The starting design was a 64-residue minibinder that laid four strands against its target, a bacterial peptide-aspartate beta-dioxygenase.

Target sequence: MQDNLDEDIIFIKQAMSKVPDYSRVTEFISGPGIHKLKLRFDIKKLRNDLKILQSKNKSQNKQNENGFGVYPLTQRPGQKEWTENDLSGRYWIRGDKRYKEEPREKLIEEKQFSEFNPKLKGTYFEKVYTELIKRFPIGRMRILSKGIYNCNSWHRDPEPRIHIPIKTNPGSLFIVNHHLTHLPADGSVYFTDTRGYHTAINGGESTRIHIVAALAYEQIKN

Starting binder: ESYDLSEYELLYSSEKIVIDKSGPKLRYIRIYEKTNEDGTRDYFVDVKKTLKDNSYKRQIQVLK

Predicted structure:
């Protein structure tokens, strides 16, 4: 009997049933923001494959020394590369490096990111993805790095996120809906309701690295 | 702008001096917490960080 894993499916289904009114995205107020799932992964395998990935992608070590690095784990079917268009939110795209945002002509839908990155086939990240999609509707899934002495703006996203810490430090903090916490990198998996106001902070001396997966809605009304 | 932090407690503080072409720059993060009478928590986050264009910005976030 796998009652603990059934609890995760029930929890996520209930959390997702509270679909926000997208005509009022800026006014959405979600409930308590962080929940530790029963699902776990092998932290040693995660760290081993992260190390291999980093060694193969040394030129990318400088791509975001002052903040934020991204390695996509999911993509649109047949996609060869990702761009800043795929990093931007559902409603706006950042058009240049001066951080000016413009409305999208066509919204991003998380369900469009339905293919596991073929460059990572055979890795433990593929196993993680396979186990997640058995249980939850997964959209954009990424390895996200947050550099030292950095803080995101307070904001809300249209979707909740799953976080799986791989490397962290005590100064890596997460505030969601009046809950401040640290998410340890011990193989644990966290639901984080980023539909509420939140920020990620790294005030420590090492880069924070998580797998972050958006939970996809089947249908989103505007 | 001045902020009244008299009911807040400092939870976390970290800082580092980074040297660039224009000299030393201080980066820091300070996080303050206030526990309200009903047990809920408010946060005040004071950060000085480097932006993507290499400028520096003090960013204050208040969650009530």
């Amino acid at each position: 009997m796998q009652d603990n894993l059934d609890e995760d499916i029930i929890f996520i289904k209930q959390a997702m049933s509270k679909v926000p009114d997208y005509s009022r995205v800026t006014e959405f107020i979600s409930g308590p923001g962080i929940h530790k799932l029963k699902l776990r992964f092998d932290i040693k395998k995660l760290r081993n494959d992260l190390k291999i990935l980093q060694s193969k992608n040394k030129s990318q070590n400088k791509q975001n020394e002052n903040g934020f690095g991204v390695y996509p784990l999911t993509q649109r079917p047949g996609q060869k590369e990702w761009t800043e268009n795929d990093l931007s939110g559902r409603y706006w795209i950042r058009g240049d490096k001066r951080y000016k945002e413009e409305p999208r002509e066509k919204l991003i839908e998380e369900k469009q990111f339905s293919e596991f990155n073929p460059k990572l086939k055979g890795t433990y990240f593929e196993k993680v993805y396979t186990e997640l999609i058995k249980r939850f509707p997964i959209g954009r899934m990424r390895i996200l790095s947050k550099g030292i002495y950095n803080c995101n703006s307070w904001h809300r996203d249209p979707e909740p996120r799953i976080h799986i810490p791989i490397k962290t430090n005590p100064g890596s903090l997460f505030i969601v809906n009046h809950h401040l916490t640290h998410l340890p990198a011990d193989g644990s998996v966290y639901f984080t309701d980023t539909r509420g106001y939140h920020t990620a902070i790294n005030g420590g001396e090492s880069t924070r690295i998580h797998i972050v997966a958006a939970l996809a809605y089947e249908q989103i009304k505007n | 702008e001045s902020y009244d932090l008299s009911e807040y407690e400092l939870l976390y503080s970290s800082e580092k001096i980074v040297i660039d072409k224009s000299g030393p720059k201080l980066r820091y993060i300070r996080i303050y917490e206030k526990t309200n009478e009903d047990g809920t928590r408010d946060y005040f986050v004071d950060v000085k960080k480097t932006l993507k264009d290499n400028s520096y910005k003090r960013q204050i976030q208040v969650l009530k």

All structures and binding effects described here were computed with a model, and none was measured.

Much of the interface was nonpolar. Binder Y12, I29, I31, Y43 and V45 covered a surface that included target L173, I175, L180 and I201. Binder K16 and R27 lay against target Y149, while Q61 and L63 on the fourth strand met target W154. Hydrogen bonds supplemented this packing, including one from the backbone of binder R41 to target H178.

Each trial was compared with the parent, meaning the best design up to that point.

## Trial 1: Position 42

The edit D to T at position 42 left computed binding about the same. On the binder's third strand, D42 had only grazed target H178, and threonine made no lasting contact, so there was apparently little to lose. The parent kept D42.

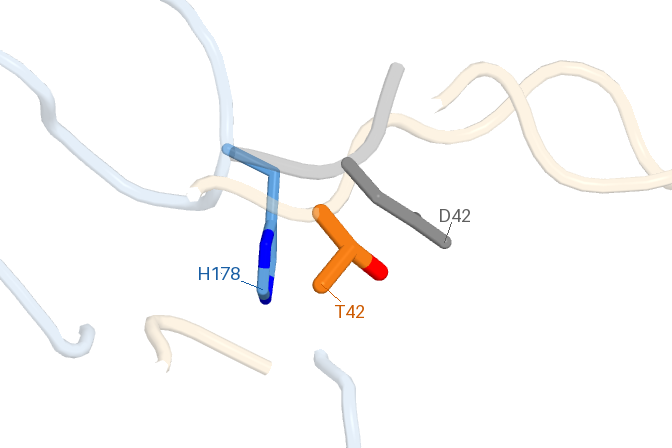
D to T at position 42 is shown near target H178, with the old side chain in gray, the new one in orange and the target in blue. The close-ups each come from a single predicted structure, whose polar contacts are dashed; the description keeps to bonds found in a majority of the models.

## Trial 2: Position 48

With K to F at position 48, computed binding went up. The lysine, on the third strand, had no stable contact with the target, and the phenylalanine only brushed target Y149.

Elsewhere, binder K16 came to rest against target E205, binder R27 formed a salt bridge with that glutamate, and binder K49 gained a hydrogen bond to the backbone of target N66. Hydrogen bonds from binder Y12 to target G203 and from binder S14 to target Y149 were lost. The ring's own contact explained little, so the benefit may have been indirect. F48 was carried forward.

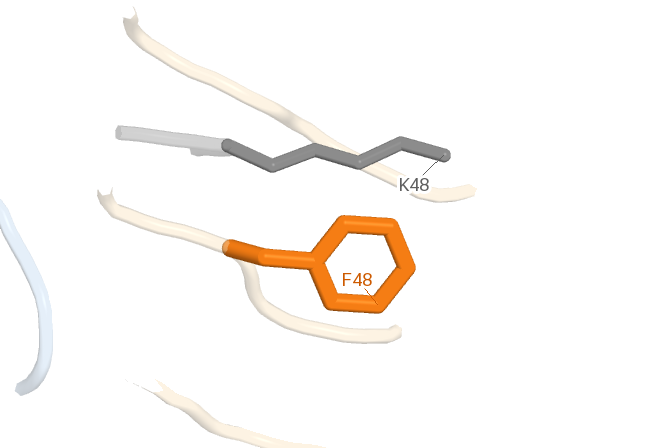
K to F at position 48 is shown, with no target residue near enough to draw.

## Trial 3: Position 63

Changing L to I at position 63 raised computed binding. Leucine on the fourth strand had rested against target W154, and isoleucine kept that contact while also reaching target H178. The two side chains are the same size but branch at different carbons, which suggests a better fit of shape between these aromatic residues. Binder S14 also regained its hydrogen bond to target Y149, while binder K49 lost its bond to target N66. This variant became the parent.

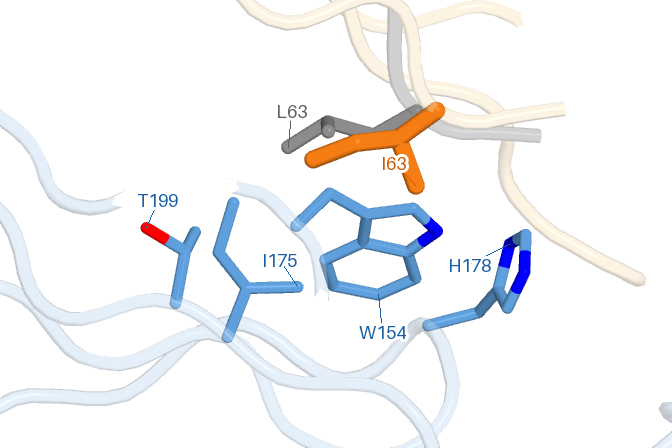
L to I at position 63 is shown with target W154, I175, H178 and T199.

## Trial 4: Position 27

After the edit R to Y at position 27, computed binding went down. Arginine on the second strand had lain against target I148 and Y149 and paired its charge with target E205. Tyrosine instead met target G171, L173 and G203, hydrogen bonding to the G203 backbone. The binder shifted on the target, and its Q61 lost contact with target C151, S153 and the W154 backbone. The new contacts probably could not repay the lost salt bridge and the disturbed fourth strand. R27 stayed.

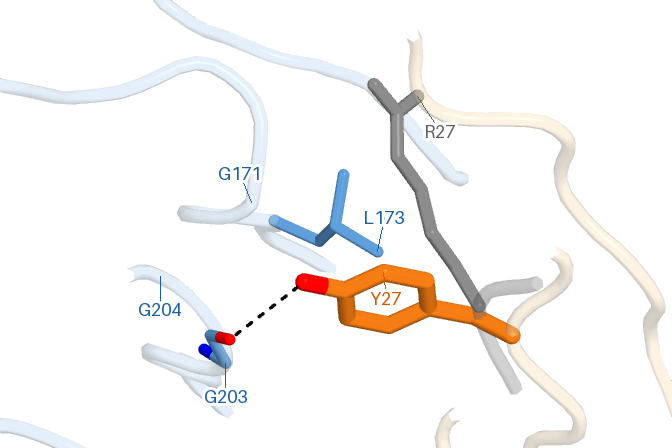
R to Y at position 27 is shown with target G171, L173, G203 and G204, the old binder laid onto the new pose.

## Trial 5: Position 41

Computed binding held roughly steady with R to K at position 41. Both residues hydrogen bonded to target H178 through the backbone of the binder's third strand, which likely explains why swapping one basic side chain for another mattered little. The parent was unchanged.

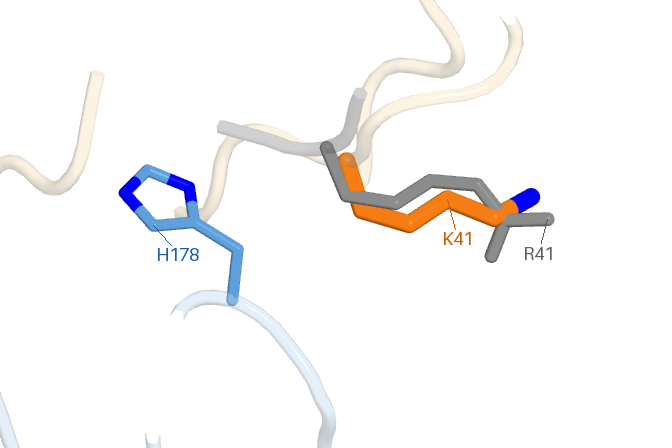
R to K at position 41 is shown beside target H178.

## Trial 6: Position 59

The edit Q to I at position 59 made little difference to computed binding. Glutamine on the fourth strand had touched target C151 and hydrogen bonded to its backbone and to target N150. Isoleucine lay against both residues without those bonds, and binder Q61 lost its bond to the backbone of target W154. Nonpolar packing may have offset the polar losses. The edit was not kept.

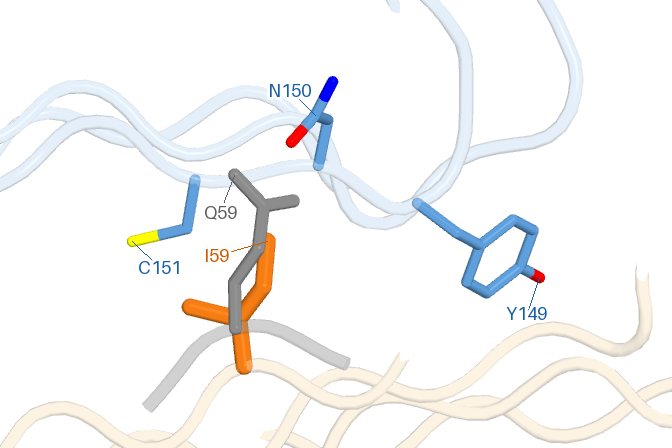
Q to I at position 59 is shown with target Y149, N150 and C151.

## Trial 7: Positions 16 and 51

When K to D at position 16 was combined with L to I at position 51, computed binding went down sharply. K16 on the first strand had rested against target E205, whereas L51 on the third had only skimmed target N66. The variant could not be placed reliably, so its contacts were unknown. Trading a positive charge for a negative one beside a glutamate was a plausible cause, but neither edit was tested alone. Both were discarded.

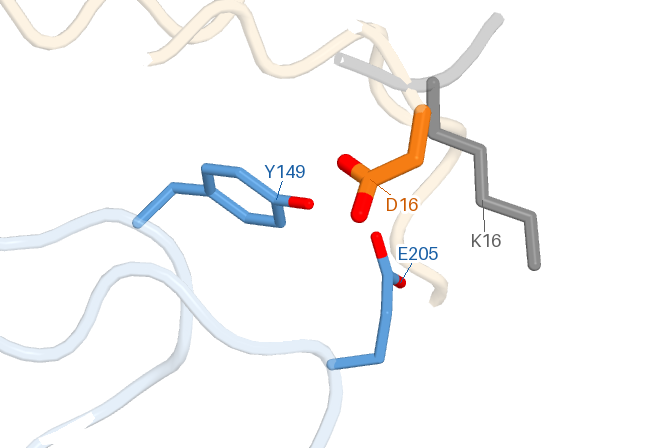
K to D at position 16 is shown with target Y149 and E205, the variant laid onto the parent's pose.

## Trial 8: Positions 39 and 62

Together, G to Y at position 39 and V to L at position 62 sent computed binding far down. Neither original residue, on the third and fourth strands respectively, had held a lasting contact with the target, and the variant had no dependable pose. Contacts did not explain the drop. Glycine allows backbone shapes that tyrosine disfavors, so strain in the binder was one possibility, although either edit could have been responsible. The parent stood.

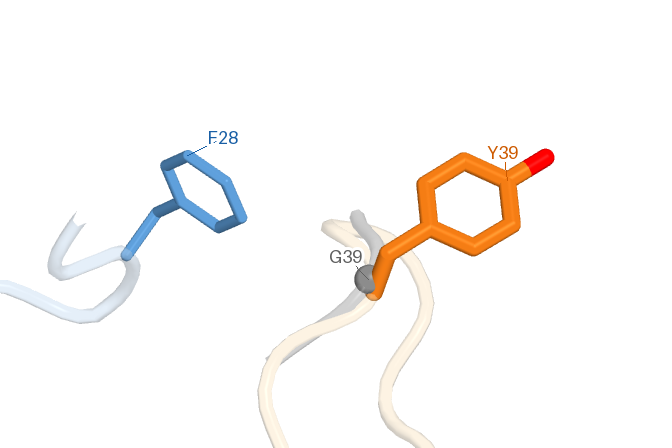
G to Y at position 39 is shown with target F28, the variant laid onto the parent's pose.

## Trial 9: Positions 40 and 59

Pairing T to S at position 40 with Q to N at position 59 left computed binding about level. Position 40, on the third strand, made no stable target contact in either form. The shorter N59 kept the hydrogen bond to the backbone of target C151 but gave up packing there and the bond to target N150.

Binder K49 picked up a bond to target N150 and binder Y12 one to target G203, while other contacts lapsed, including that of binder K16 with target E205. Gains and losses seemed to cancel, and neither edit was retained.

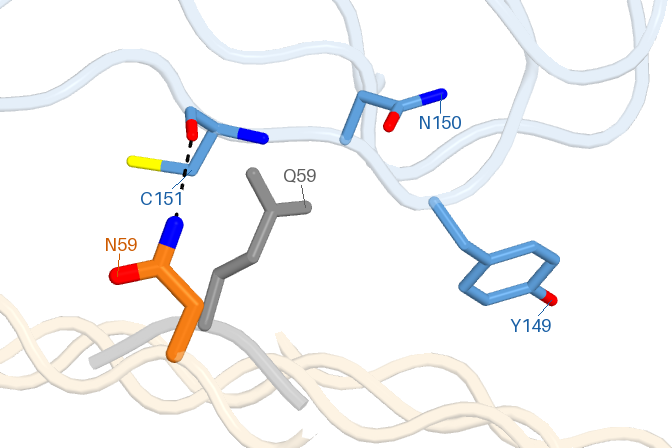
Q to N at position 59 is shown with target Y149, N150 and C151.

## Trial 10: Position 11

With L to W at position 11, computed binding scarcely moved. Leucine on the first strand had touched target L180, and the larger tryptophan reached target L173 as well. However, binder S14 and I29 both lost contacts with target Y149, perhaps cancelling the value of the wider coverage. The parent kept L11.

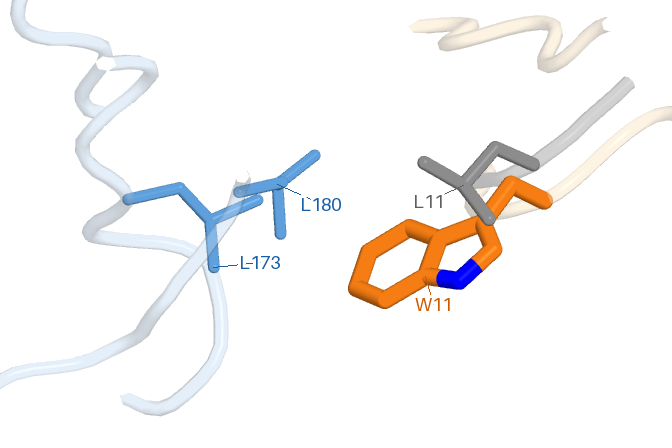
L to W at position 11 is shown with target L173 and L180.

## Trial 11: Position 49

The edit K to E at position 49 brought computed binding down. Lysine on the third strand had lain along target Y149 and hydrogen bonded to the backbone of target I148. Glutamate barely reached that tyrosine, and packing was also lost between binder R27 and target I148 and between binder I29 and target Y149. A lysine can donate a hydrogen bond to a backbone carbonyl, whereas a charged glutamate cannot, which probably loosened this region. K49 remained.

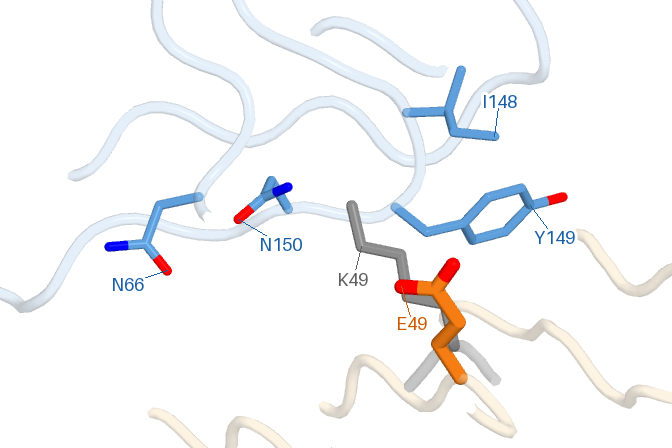
K to E at position 49 is shown with target N66, I148, Y149 and N150.

## Trial 12: Position 61

On changing Q to Y at position 61, computed binding fell. Glutamine on the fourth strand had sat against target C151 and S153 and hydrogen bonded to the backbone of target W154. Tyrosine extended the packing to target N152 but lost the bond. Elsewhere, binder Y12 regained its hold on target G203, and binder K49 lost its packing against target Y149. The flexible amide appeared to suit this stretch of backbone better than a bulky ring, so the parent stayed as it was.

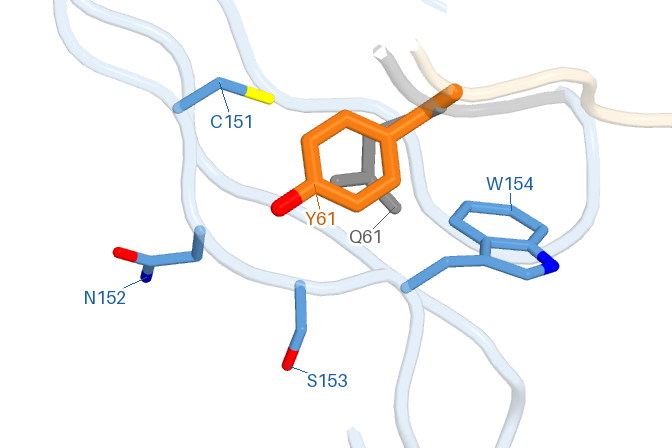
Q to Y at position 61 is shown with target C151, N152, S153 and W154.

## Trial 13: Position 38

Changing D to E at position 38 had no appreciable effect on computed binding. This binder loop residue kept its negative charge and had no persistent target contact at either length, consistent with a minor role at the interface. The edit was set aside.

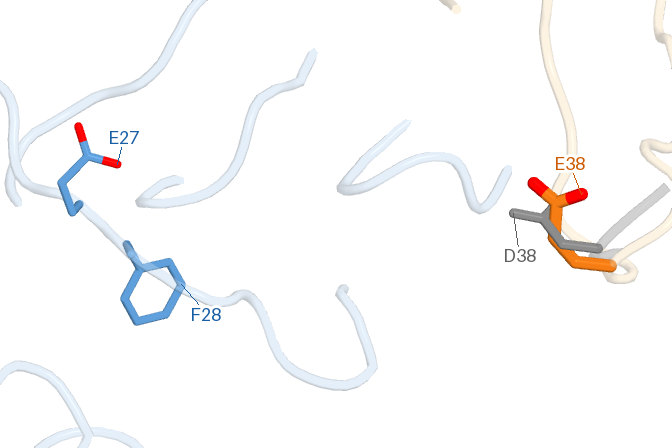
D to E at position 38 is shown with target E27 and F28.

## Trial 14: Positions 14 and 29

With S to R at position 14 and I to A at position 29, computed binding went up. On the first strand, the serine's hydrogen bond to target Y149 gave way to glancing arginine contacts with target Y149, G203, G204 and E205. On the second, alanine still met target Y149 and G203, as isoleucine had. Binder Y12 also settled against target G203 and hydrogen bonded to its backbone.

The smaller residue may have allowed closer seating, and the arginine may have been attracted to target E205, but their contributions could not be separated. Both edits were carried forward.

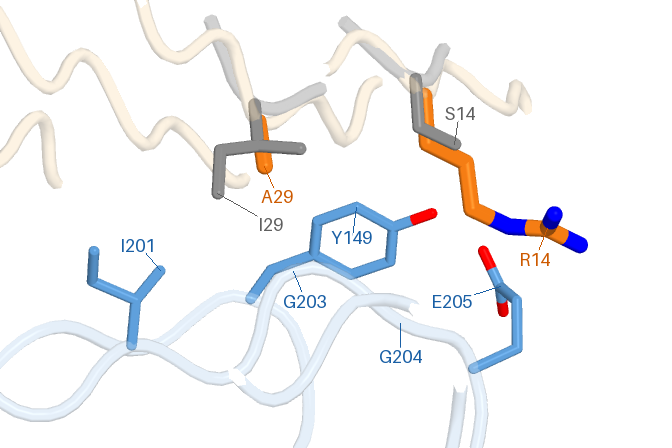
S to R at position 14 and I to A at position 29 are shown with target Y149, I201, G203, G204 and E205.

## Trial 15: Position 31

After I to L at position 31, computed binding was essentially unchanged. This second-strand side chain moved its contact from target I201 to target L180, apparently an even exchange between nonpolar partners. The parent retained I31.

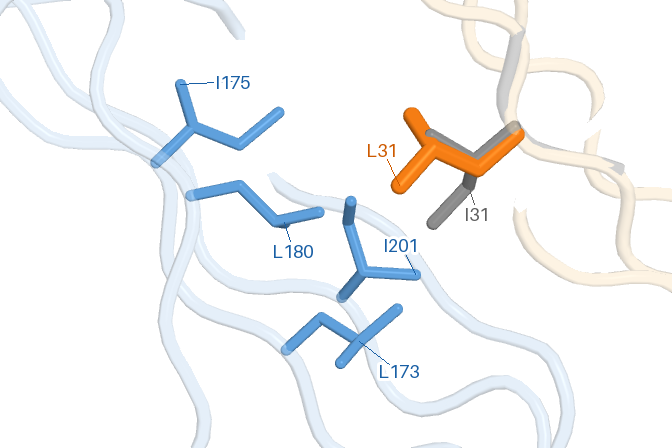
I to L at position 31 is shown with target L173, I175, L180 and I201.

## Trial 16: Positions 16 and 41

Combining K to M at position 16 with R to S at position 41 drove computed binding steeply down. Binder K16 had lain against target E205, and the backbone of binder R41 had bonded to target H178. No trustworthy pose emerged from which to read new contacts. Each edit removed a positive charge, and losing the lysine near E205 would also fit trial 7, though a role for S41 could not be excluded. Neither edit was kept.

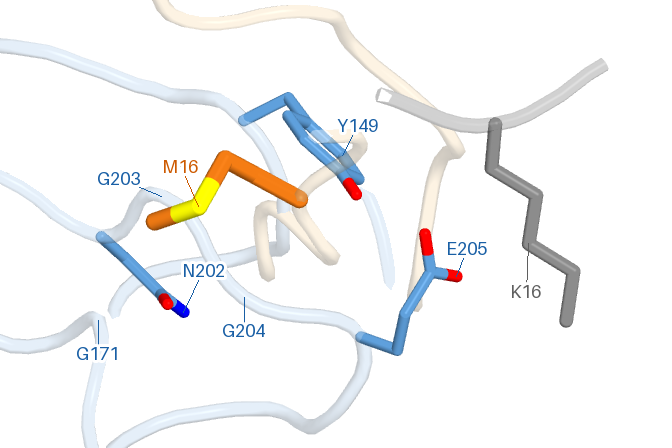
K to M at position 16 is shown with target residues including Y149, G203 and E205, the variant laid onto the parent's pose.

## The resulting design

The best design came from trial 14. It carried R14, A29, F48 and I63, and its computed binding was far above that of the start, with a confidently predicted interface.

Final binder: ESYDLSEYELLYSREKIVIDKSGPKLRYARIYEKTNEDGTRDYFVDVFKTLKDNSYKRQIQVIK

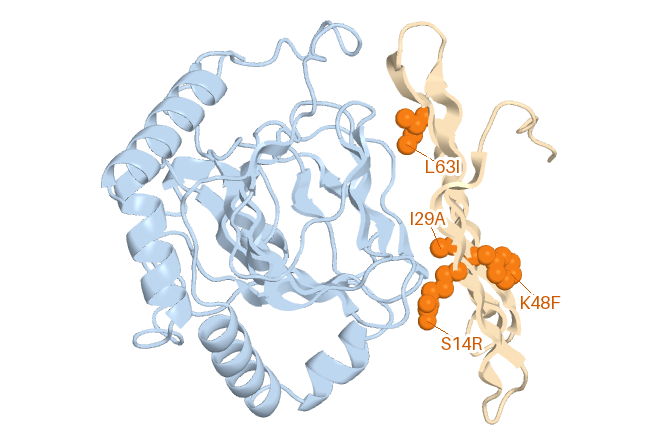
The whole final complex is shown with the target in pale blue, the binder in pale orange and the side chains that differ from the start as orange spheres.

The predictions favored a binder whose strands covered the target's nonpolar surface around L173, I175, L180 and I201 with aliphatic or aromatic side chains, here at positions 11, 12, 31, 43 and 45. Isoleucine was preferred to leucine at binder position 63, against target W154 and H178. Phenylalanine was favored at 48 despite little direct contact, as was arginine at 14 together with a small alanine at 29.

Around this packing, the predictions favored long basic side chains at binder positions 27 and 49, and probably 16, facing target I148, Y149 and E205. They also favored an amide at 61 that could bond to the target's backbone. Binder positions 11, 31, 41 and 59 each tolerated an alternative without clear gain. The changes to avoid were tyrosine at 27 or 61, an acid at 49 and, with less certainty because the evidence came only from paired edits, replacement of binder K16 or G39.